Researcher: The target is a PIN domain-containing protein from the Terrabacteria group.

Target sequence: MRVFVDTSGWIAIVDDSDRHHSEAKSHYLQLLRKRAGLLTSNYVLAETYTWLRYHAGHQYAIRFHQMITAAEGLGSLEVLWVDRAISDAAWEIFEKYSDQVFSFVDCTSFVLARRAKVNEVFAFDEHFAMMGFAMRP

Starting minibinder sequence: RDDEERLEVLKKALEILKDLLKEYNKSGGKDSKDKMFIEVLAEMIKNAAEDVLDDDDDDDDDDDDDEEDDEDRRRRRRRRRRR

A model of the two together, with the target as the first chain:
């Protein structure tokens, strides 16, 4: 089972003041226990570090980075890379959906999650459901 | 990827966990944010330790049927071939 974790998912996991925190933490721990193939991207992580810096504190962005680095090194998480090809494909989506409030990061995630053939997206933002992804929790 | 590299990453993860536990104890168990990081890190370390013990190349998934994600297709045993 392959799960793409989006920014709203990471924030809910790590920020105990997020209204979805309890649900997100429980689901993430369950995914780890079941050895799900967890995926994210360098763009999602950059967005998450930035959000944590401004809303939770510099120390929590550092602790999140430590957690991500450990997850990647221990093999529980793969960080997909937005390279030129992914960025170009994401730009086409960004242009096409001019009446949607998709961030460019969202568009890169749509491309990566589709190409990785994920079974679900760990997110709380309805944008992924609009693009036909199965969202969890 | 190789066993030596995995052990080095595991050592670093354990050092992070140790530091988090020290801070949690100094707070008297009051830092709920540290608690979340501790829980997640402990689960990842547990999985990594199990992978070292469960070093089979043709692992067909868990060989016991108590995998409750209804994956009876995963009943193919972990075939451990060591060395």
């Amino acid at each position: 089972m392959r799960v793409f974790v989006d920014t709203s998912g990471w924030i809910a996991i790590v920020d105990d003041s997020d209204r979805h925190h309890s649900e997100a933490k429980s689901h993430y721990l369950q995914l780890l226990r079941k050895r799900a193939g967890l995926l994210t991207s360098n763009y999602v992580l950059a967005e998450t570090y930035t959000w944590l810096r401004y809303h939770a504190g510099h120390q929590y962005a550092i602790r999140f980075h430590q957690m991500i680095t450990a997850a990647e090194g221990l093999g529980s998480l793969e960080v997909l890379w937005v390279d030129r090809a992914i960025s170009d494909a994401a730009w086409e989506i960004f242009e096409k959906y001019s009446d949607q409030v998709f961030s460019f990061v969202d568009c890169t995630s749509f491309v990566l999650a589709r190409r990785a053939k994920v079974n679900e997206v760990f997110a709380f933002d309805e944008h992924f459901a609009m693009m036909g992804f199965a969202m969890r929790p | 990827r190789d066993d030596e590299e995995r052990l080095e990453v595991l050592k670093k993860a354990l050092e992070i966990l140790k530091d988090l536990l020290k801070e949690y104890n100094k707070s008297g168990g009051k830092d709920s944010k540290d608690k979340m990081f501790i829980e997640v890190l402990a689960e990842m370390i547990k999985n990594a330790a199990e992978d070292v013990l469960d070093d089979d190349d043709d692992d067909d998934d868990d060989d016991d049927d108590d995998e409750e994600d209804d994956e009876d297709r995963r009943r193919r045993r972990r075939r451990r071939r060591r060395r």

Modeller: Every structure and effect on binding here comes from computation, not experiment.

Researcher: Does M36T strengthen the binder's predicted binding to the target?

Modeller: Yes, predicted binding strengthens, and M36T is carried forward. In the binder's second helix, Met36 lies against target Val14 and Lys25. Thr36 keeps Lys25 but trades Val14 for Ile13 and His21, so a short, partly polar side chain may fit this spot better. Nearby, binder Asp31 gains contact with target Tyr60, and binder Lys33 pairs with target Asp15.

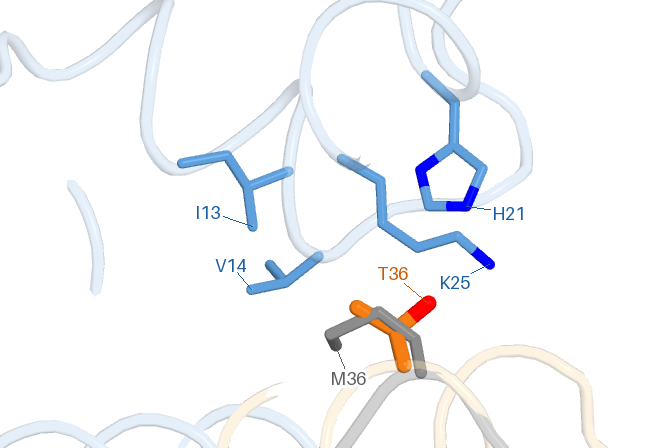
M36T beside target Ile13, Val14, His21 and Lys25, with the old side chain gray, the new one orange and target residues blue. Only one of the repeated predictions is pictured each time, with dashes for its possible hydrogen bonds; the discussion ignores those that don't recur across predictions.

Researcher: What is your best estimate: does D31T strengthen, weaken or preserve binding?

Modeller: Preserves it, by this prediction, so the running best stands. Asp31, in a binder loop, touches and hydrogen bonds to target Tyr60, whereas Thr31 makes no lasting contact. Either that bond matters little, or gains elsewhere compensate, such as binder Thr36 bonding to target His21.

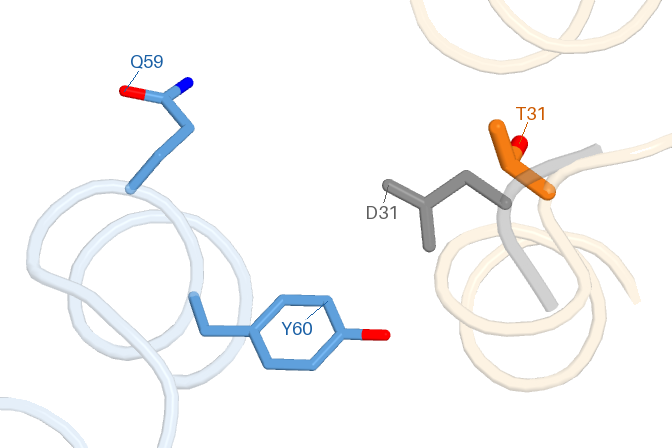
D31T with target Gln59 and Tyr60.

Researcher: True or false: L20M strengthens predicted binding.

Modeller: False; it is essentially unchanged, and Leu20 stays. Both side chains reach from the binder's first helix to target Arg63, and they presumably offer it similar nonpolar surface.

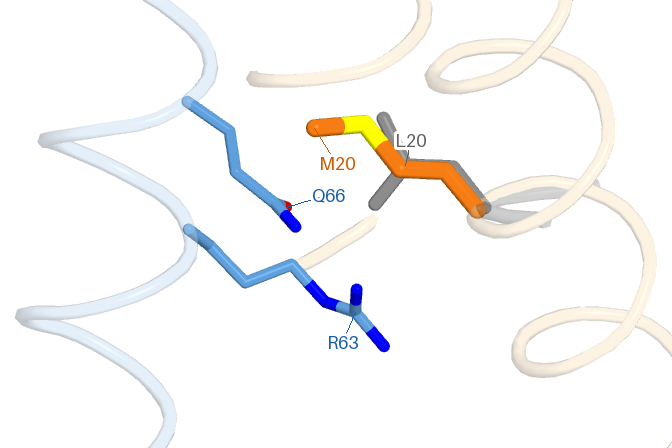
L20M with target Arg63 and Gln66.

Researcher: Is F37L with I45L harmful or helpful?

Modeller: Neither, the model suggests, so the pair is dropped. In the second helix, Phe37 sits against target Val14, Arg63, Phe64 and Met67, and Leu37 exchanges Val14 for Tyr60. Leu45 settles onto target Leu74, which Ile45 only grazes. Meanwhile binder Asp31 loses target Tyr60, and binder Lys33 loses its salt bridge to target Asp15. Gains and losses may cancel.

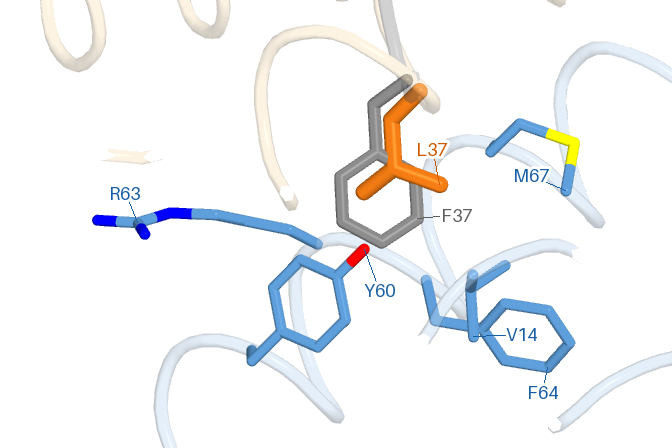
F37L with target Val14, Tyr60, Arg63, Phe64 and Met67.

Researcher: Does T36L with M44T strengthen binding?

Modeller: No, predicted binding gets weaker, and neither is kept. Leu36 gives up target Ile13 and His21 for Val14, resembling the original methionine. Further along the second helix, Met44 contacts target Leu32, Ala71 and Ser76, while the shorter, more polar Thr44 touches Ala71 and Leu74. Either mutation could be responsible.

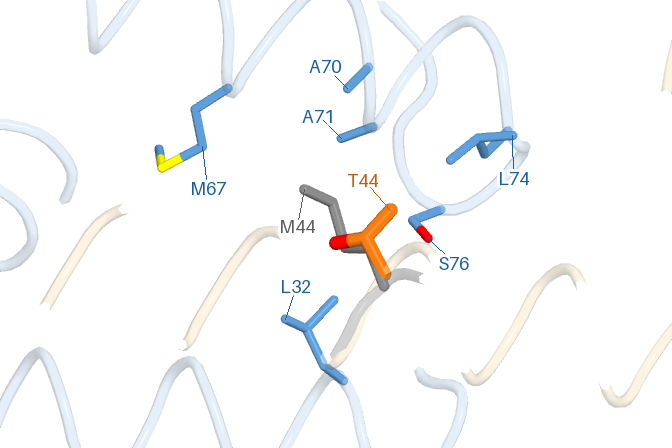
M44T with target Leu32, Ala71, Leu74 and Ser76.

Researcher: Would you estimate that S32K with K33I strengthens, weakens or preserves binding?

Modeller: Strengthens, by this computed estimate, and both join the running best. At the start of the second helix, Lys32 still touches target Asp16 but lacks the serine's hydrogen bond. Ile33 gives up the lysine's salt bridges to target Asp15 and Asp16 while staying against Tyr60. Isoleucine plausibly suits that aromatic ring, but the contacts don't clearly explain the gain, and neither mutation can take sole credit.

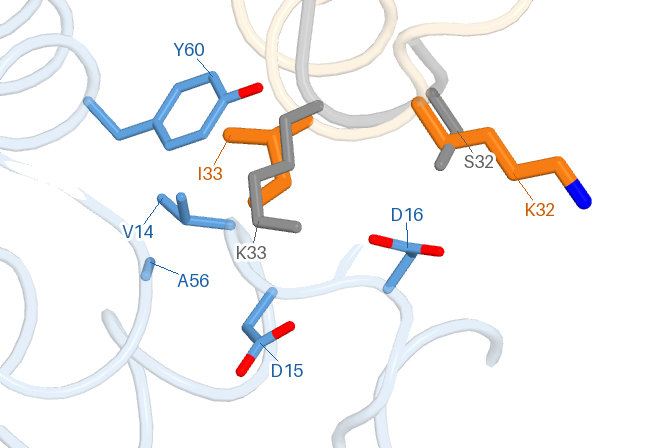
K33I and S32K with target Asp15, Asp16 and Tyr60.

Researcher: True or false: E43F with E50M strengthens binding.

Modeller: False; modelled binding gets weaker, so both second-helix glutamates stay. Glu43 forms a salt bridge with target Arg33, and Glu50 with target Arg35. Phe43 lies against target Leu29, Leu32 and Arg33, while Met50 hardly reaches Arg35. The added nonpolar contact apparently cannot make up for the lost charge pairing.

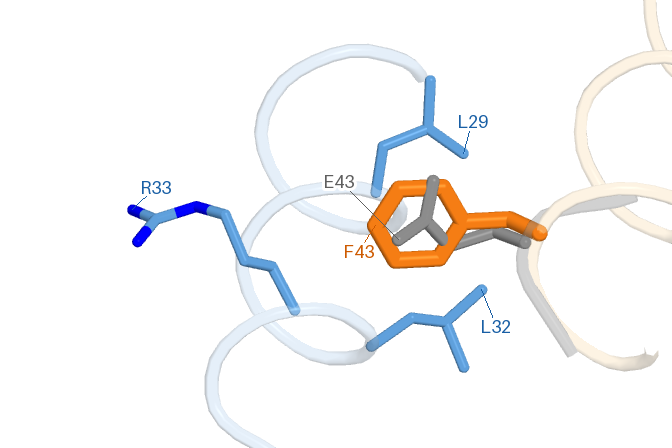
E43F with target Leu29, Leu32 and Arg33.

Researcher: Is L20W with F37E harmful or helpful?

Modeller: Harmful, in the prediction, and the pair is discarded. Trp20 extends beyond target Arg63 to Gln66 and Met67, hydrogen bonding to Gln66. Glu37 pairs with Arg63 but loses the phenylalanine's contacts with target Phe64 and Met67. Putting a charge in this hydrophobic patch is a likely cost, though binder Asp34 also ends up near the like-charged target Asp16, and the tryptophan may contribute.

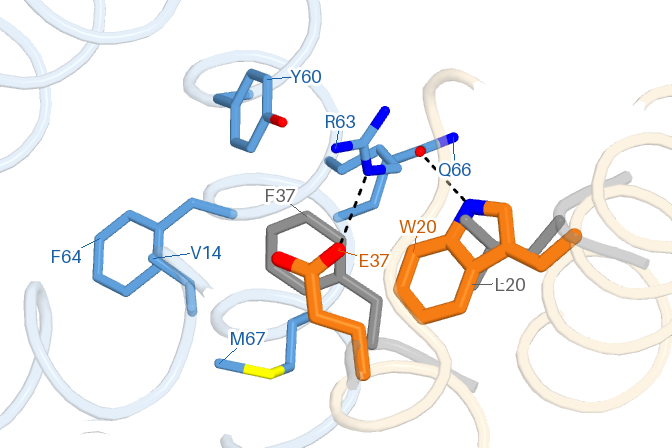
F37E and L20W with target Val14, Arg63, Phe64, Gln66 and Met67.

Researcher: Does D34Q with N47Q strengthen binding?

Modeller: No, predicted binding stays about the same, as does the running best. In the second helix, Asp34 only brushes target Tyr60 and Arg63, whereas Gln34 rests on Tyr60. Asn47, further along, hydrogen bonds to target Arg35 and the backbone of target Leu32. Gln47 keeps the Leu32 bond but merely touches Arg35. A gain at one end may offset a loss at the other.

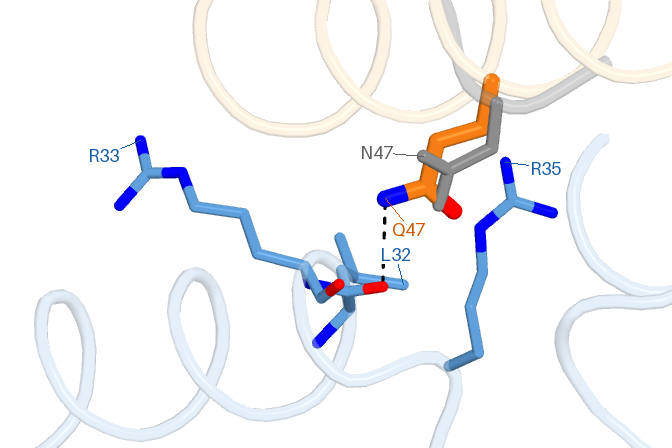
N47Q with target Leu32, Arg33 and Arg35.

Researcher: What is your estimate for D31E with M44I: stronger, weaker or preserved binding?

Modeller: Weaker, by this prediction, so neither is adopted. Glu31 retains the hydrogen bond to target Tyr60 but no longer nestles against it. Ile44 keeps target Leu32 and Ala71 and trades Ser76 for Leu74. These modest shifts don't reveal which mutation causes the drop.

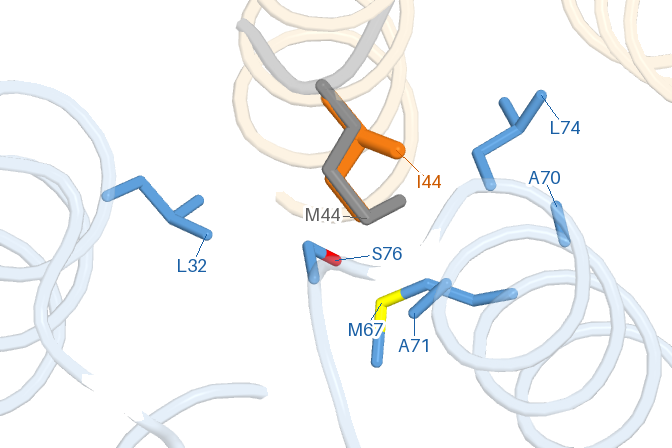
M44I with target Leu32, Ala71, Leu74 and Ser76.

Researcher: True or false: T36I strengthens binding.

Modeller: False; computed binding gets weaker, and Thr36 stays. In the running best, the threonine touches target Ile13 and Lys25, while Ile36 touches Val14, His21 and Lys25. Methionine, leucine and isoleucine all meet Val14 rather than Ile13 here. Since isoleucine is branched like threonine, I infer that threonine's smaller size or its hydroxyl is what suits the site.

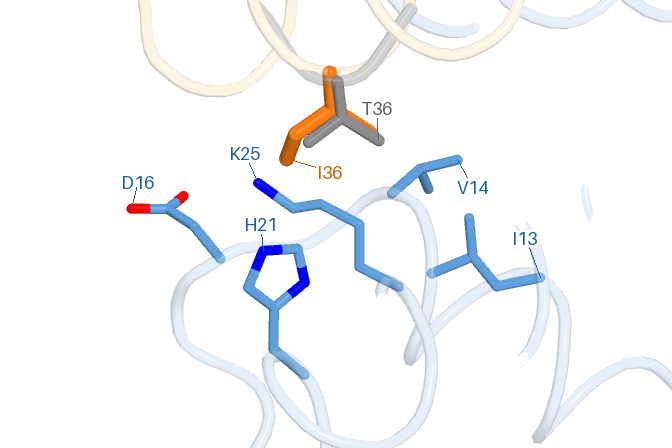
T36I with target Ile13, Val14, His21 and Lys25.

Researcher: Is E39Q with N47H harmful or helpful?

Modeller: Very harmful, according to the model, and both are rejected. Glu39, midway along the second helix, forms a salt bridge with target Lys25, which neutral Gln39 replaces with a hydrogen bond. His47 keeps the backbone bond to target Leu32 and presses against Leu32, Arg33 and Arg35, but no longer hydrogen bonds to Arg35. Gln47 lacks that bonding too without a net penalty, so the lost charge or histidine's bulky ring seems a likelier cause.

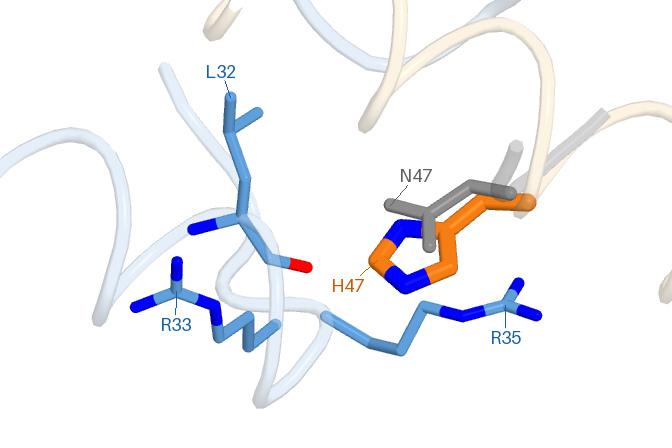
N47H with target Leu32, Arg33 and Arg35.

Researcher: Does I33K with M44Y strengthen binding?

Modeller: No, predicted binding stays about the same, so the running best holds. Lys33 restores the salt bridges to target Asp15 and Asp16. Tyr44 keeps the methionine's partners, adds target Tyr28 and Met67, and hydrogen bonds to Tyr28. A large ring evidently fits in the model, but the extra contacts bring no net gain, and the mutations could be masking each other.

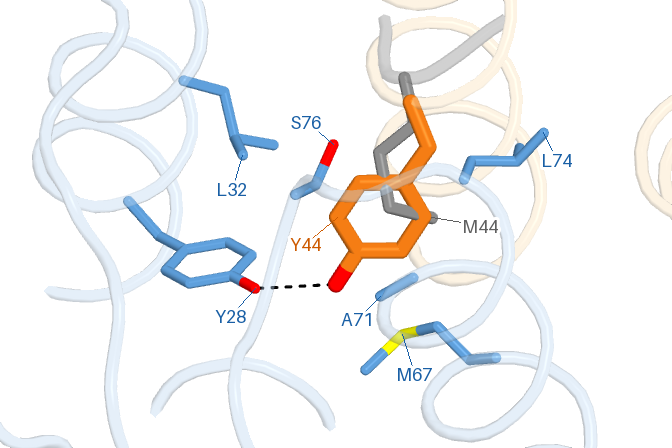
M44Y with target Tyr28, Leu32, Met67, Ala71 and Ser76.

Researcher: By your best estimate, does I33H strengthen, weaken or preserve binding?

Modeller: Weakens, by this prediction, and Ile33 remains. Where isoleucine simply rests on target Tyr60, His33 touches and hydrogen bonds to both Tyr60 and Asp16. Binder Asp31 loses its hold on Tyr60, though losing that is tolerated in D31T. Perhaps the new bonds fail to repay the cost of taking a polar ring out of water.

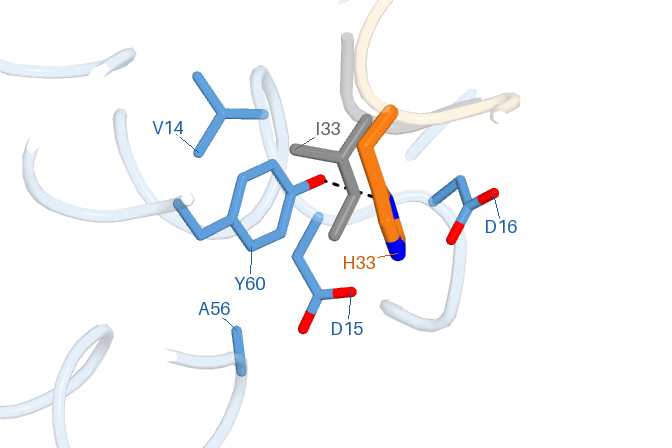
I33H with target Asp15, Asp16 and Tyr60.

Researcher: True or false: D34L with F37L strengthens binding.

Modeller: True, predicted binding improves, and both are carried forward. Leu34 lies against target Tyr60 and Arg63, which the aspartate scarcely reaches. Leu37 keeps the phenylalanine's partners, target Val14, Arg63, Phe64 and Met67, and binder Met44 now meets Met67 too. Covering the tyrosine ring and the arginine's nonpolar stem with leucine plausibly helps. The earlier F37L variant shows no gain, which hints at Leu34, but neither variant isolates a mutation.

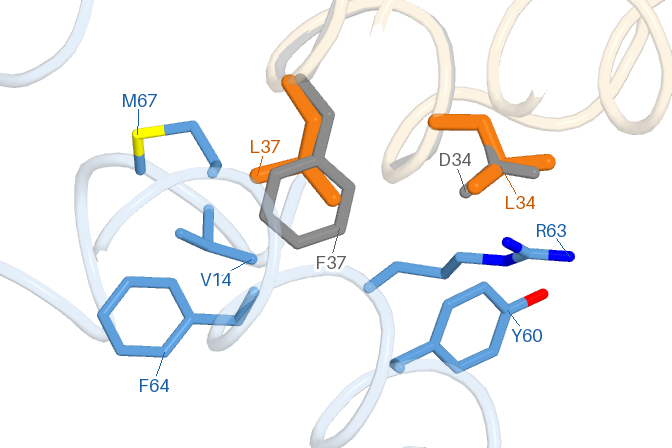
F37L and D34L with target Val14, Tyr60, Arg63, Phe64 and Met67.

Researcher: Is M44I with N47V harmful or helpful?

Modeller: Neither, as modelled, so the running best is unchanged. Ile44 trades target Met67 and Ser76 for Leu74. Val47 still touches target Arg35 but loses the asparagine's hydrogen bonds. Binder Leu10 and Ala48 also reach target Leu74, so new nonpolar contact may compensate. The Asn47 bonds appear dispensable in this setting.

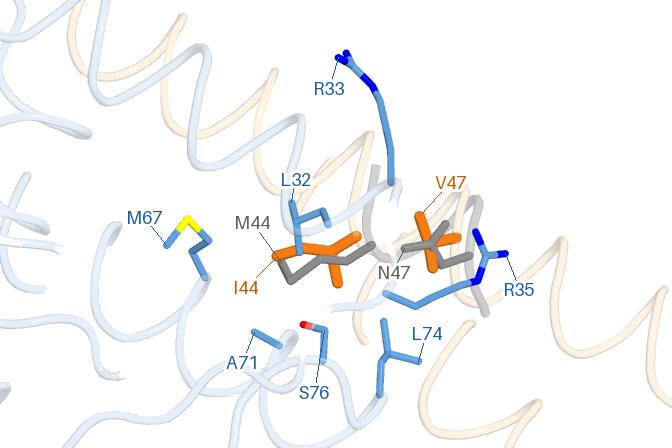
M44I and N47V with target Leu32, Arg35, Met67, Ala71, Leu74 and Ser76.

Researcher: Does L37Y strengthen binding?

Modeller: No, predicted binding stays about the same, and Leu37 is retained. Tyr37 keeps the leucine's partners and adds contact with target Tyr60, including a hydrogen bond to its backbone. However, binder Glu23 loses contact with target Arg63, and binder Met44 with target Met67. The site seems to accept either an aliphatic or an aromatic side chain.

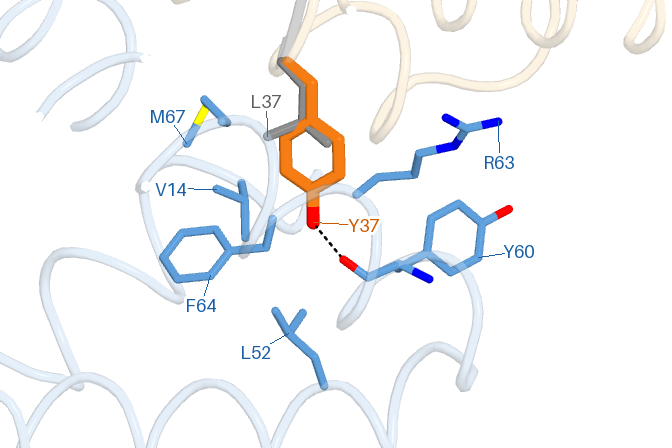
L37Y with target Val14, Tyr60, Arg63, Phe64 and Met67.

Researcher: Which design is best overall?

Modeller: The one carrying S32K, K33I, D34L, M36T and F37L. Its predicted binding is far better than the starting design's, and its interface is modelled with confidence.

Final sequence: RDDEERLEVLKKALEILKDLLKEYNKSGGKDKILKTLIEVLAEMIKNAAEDVLDDDDDDDDDDDDDEEDDEDRRRRRRRRRRR

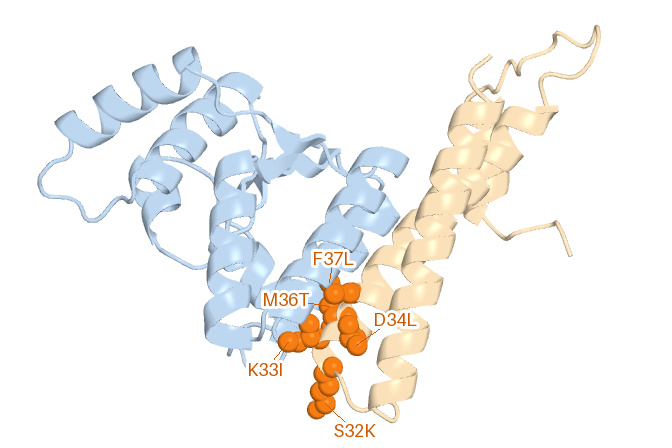
The final complex, with the target pale blue, the binder pale orange and side chains that differ from the start as orange spheres.

Researcher: What does this target want from a binder?

Modeller: The predictions favor a nonpolar face on the second helix. Binder Ile33 and Leu34 cover target Tyr60, while Leu37 meets target Val14, Arg63, Phe64 and Met67, where phenylalanine or tyrosine also serves. Binder Val40 and Met44 continue the face across target Tyr28, Leu32, Met67 and Ala71. Position 36 does best with a small threonine beside target Ile13, His21 and Lys25. The first helix adds nonpolar contact with target Arg63, Gln66 and Leu74.

Alongside that face, the predictions favor keeping acidic residues opposite basic ones: binder Glu39 by target Lys25, Glu43 by Arg33, and Glu50 and Asp51 by Arg35, although none is tested alone.

They disfavor a larger hydrophobic residue at 36 and histidine at 33. With less certainty, because the mutations come in pairs, they also argue against a charge at 37, threonine at 44, histidine at 47 and neutralizing those glutamates. Extra hydrogen bonds or salt bridges do not reliably improve predicted binding, especially where they displace nonpolar contact.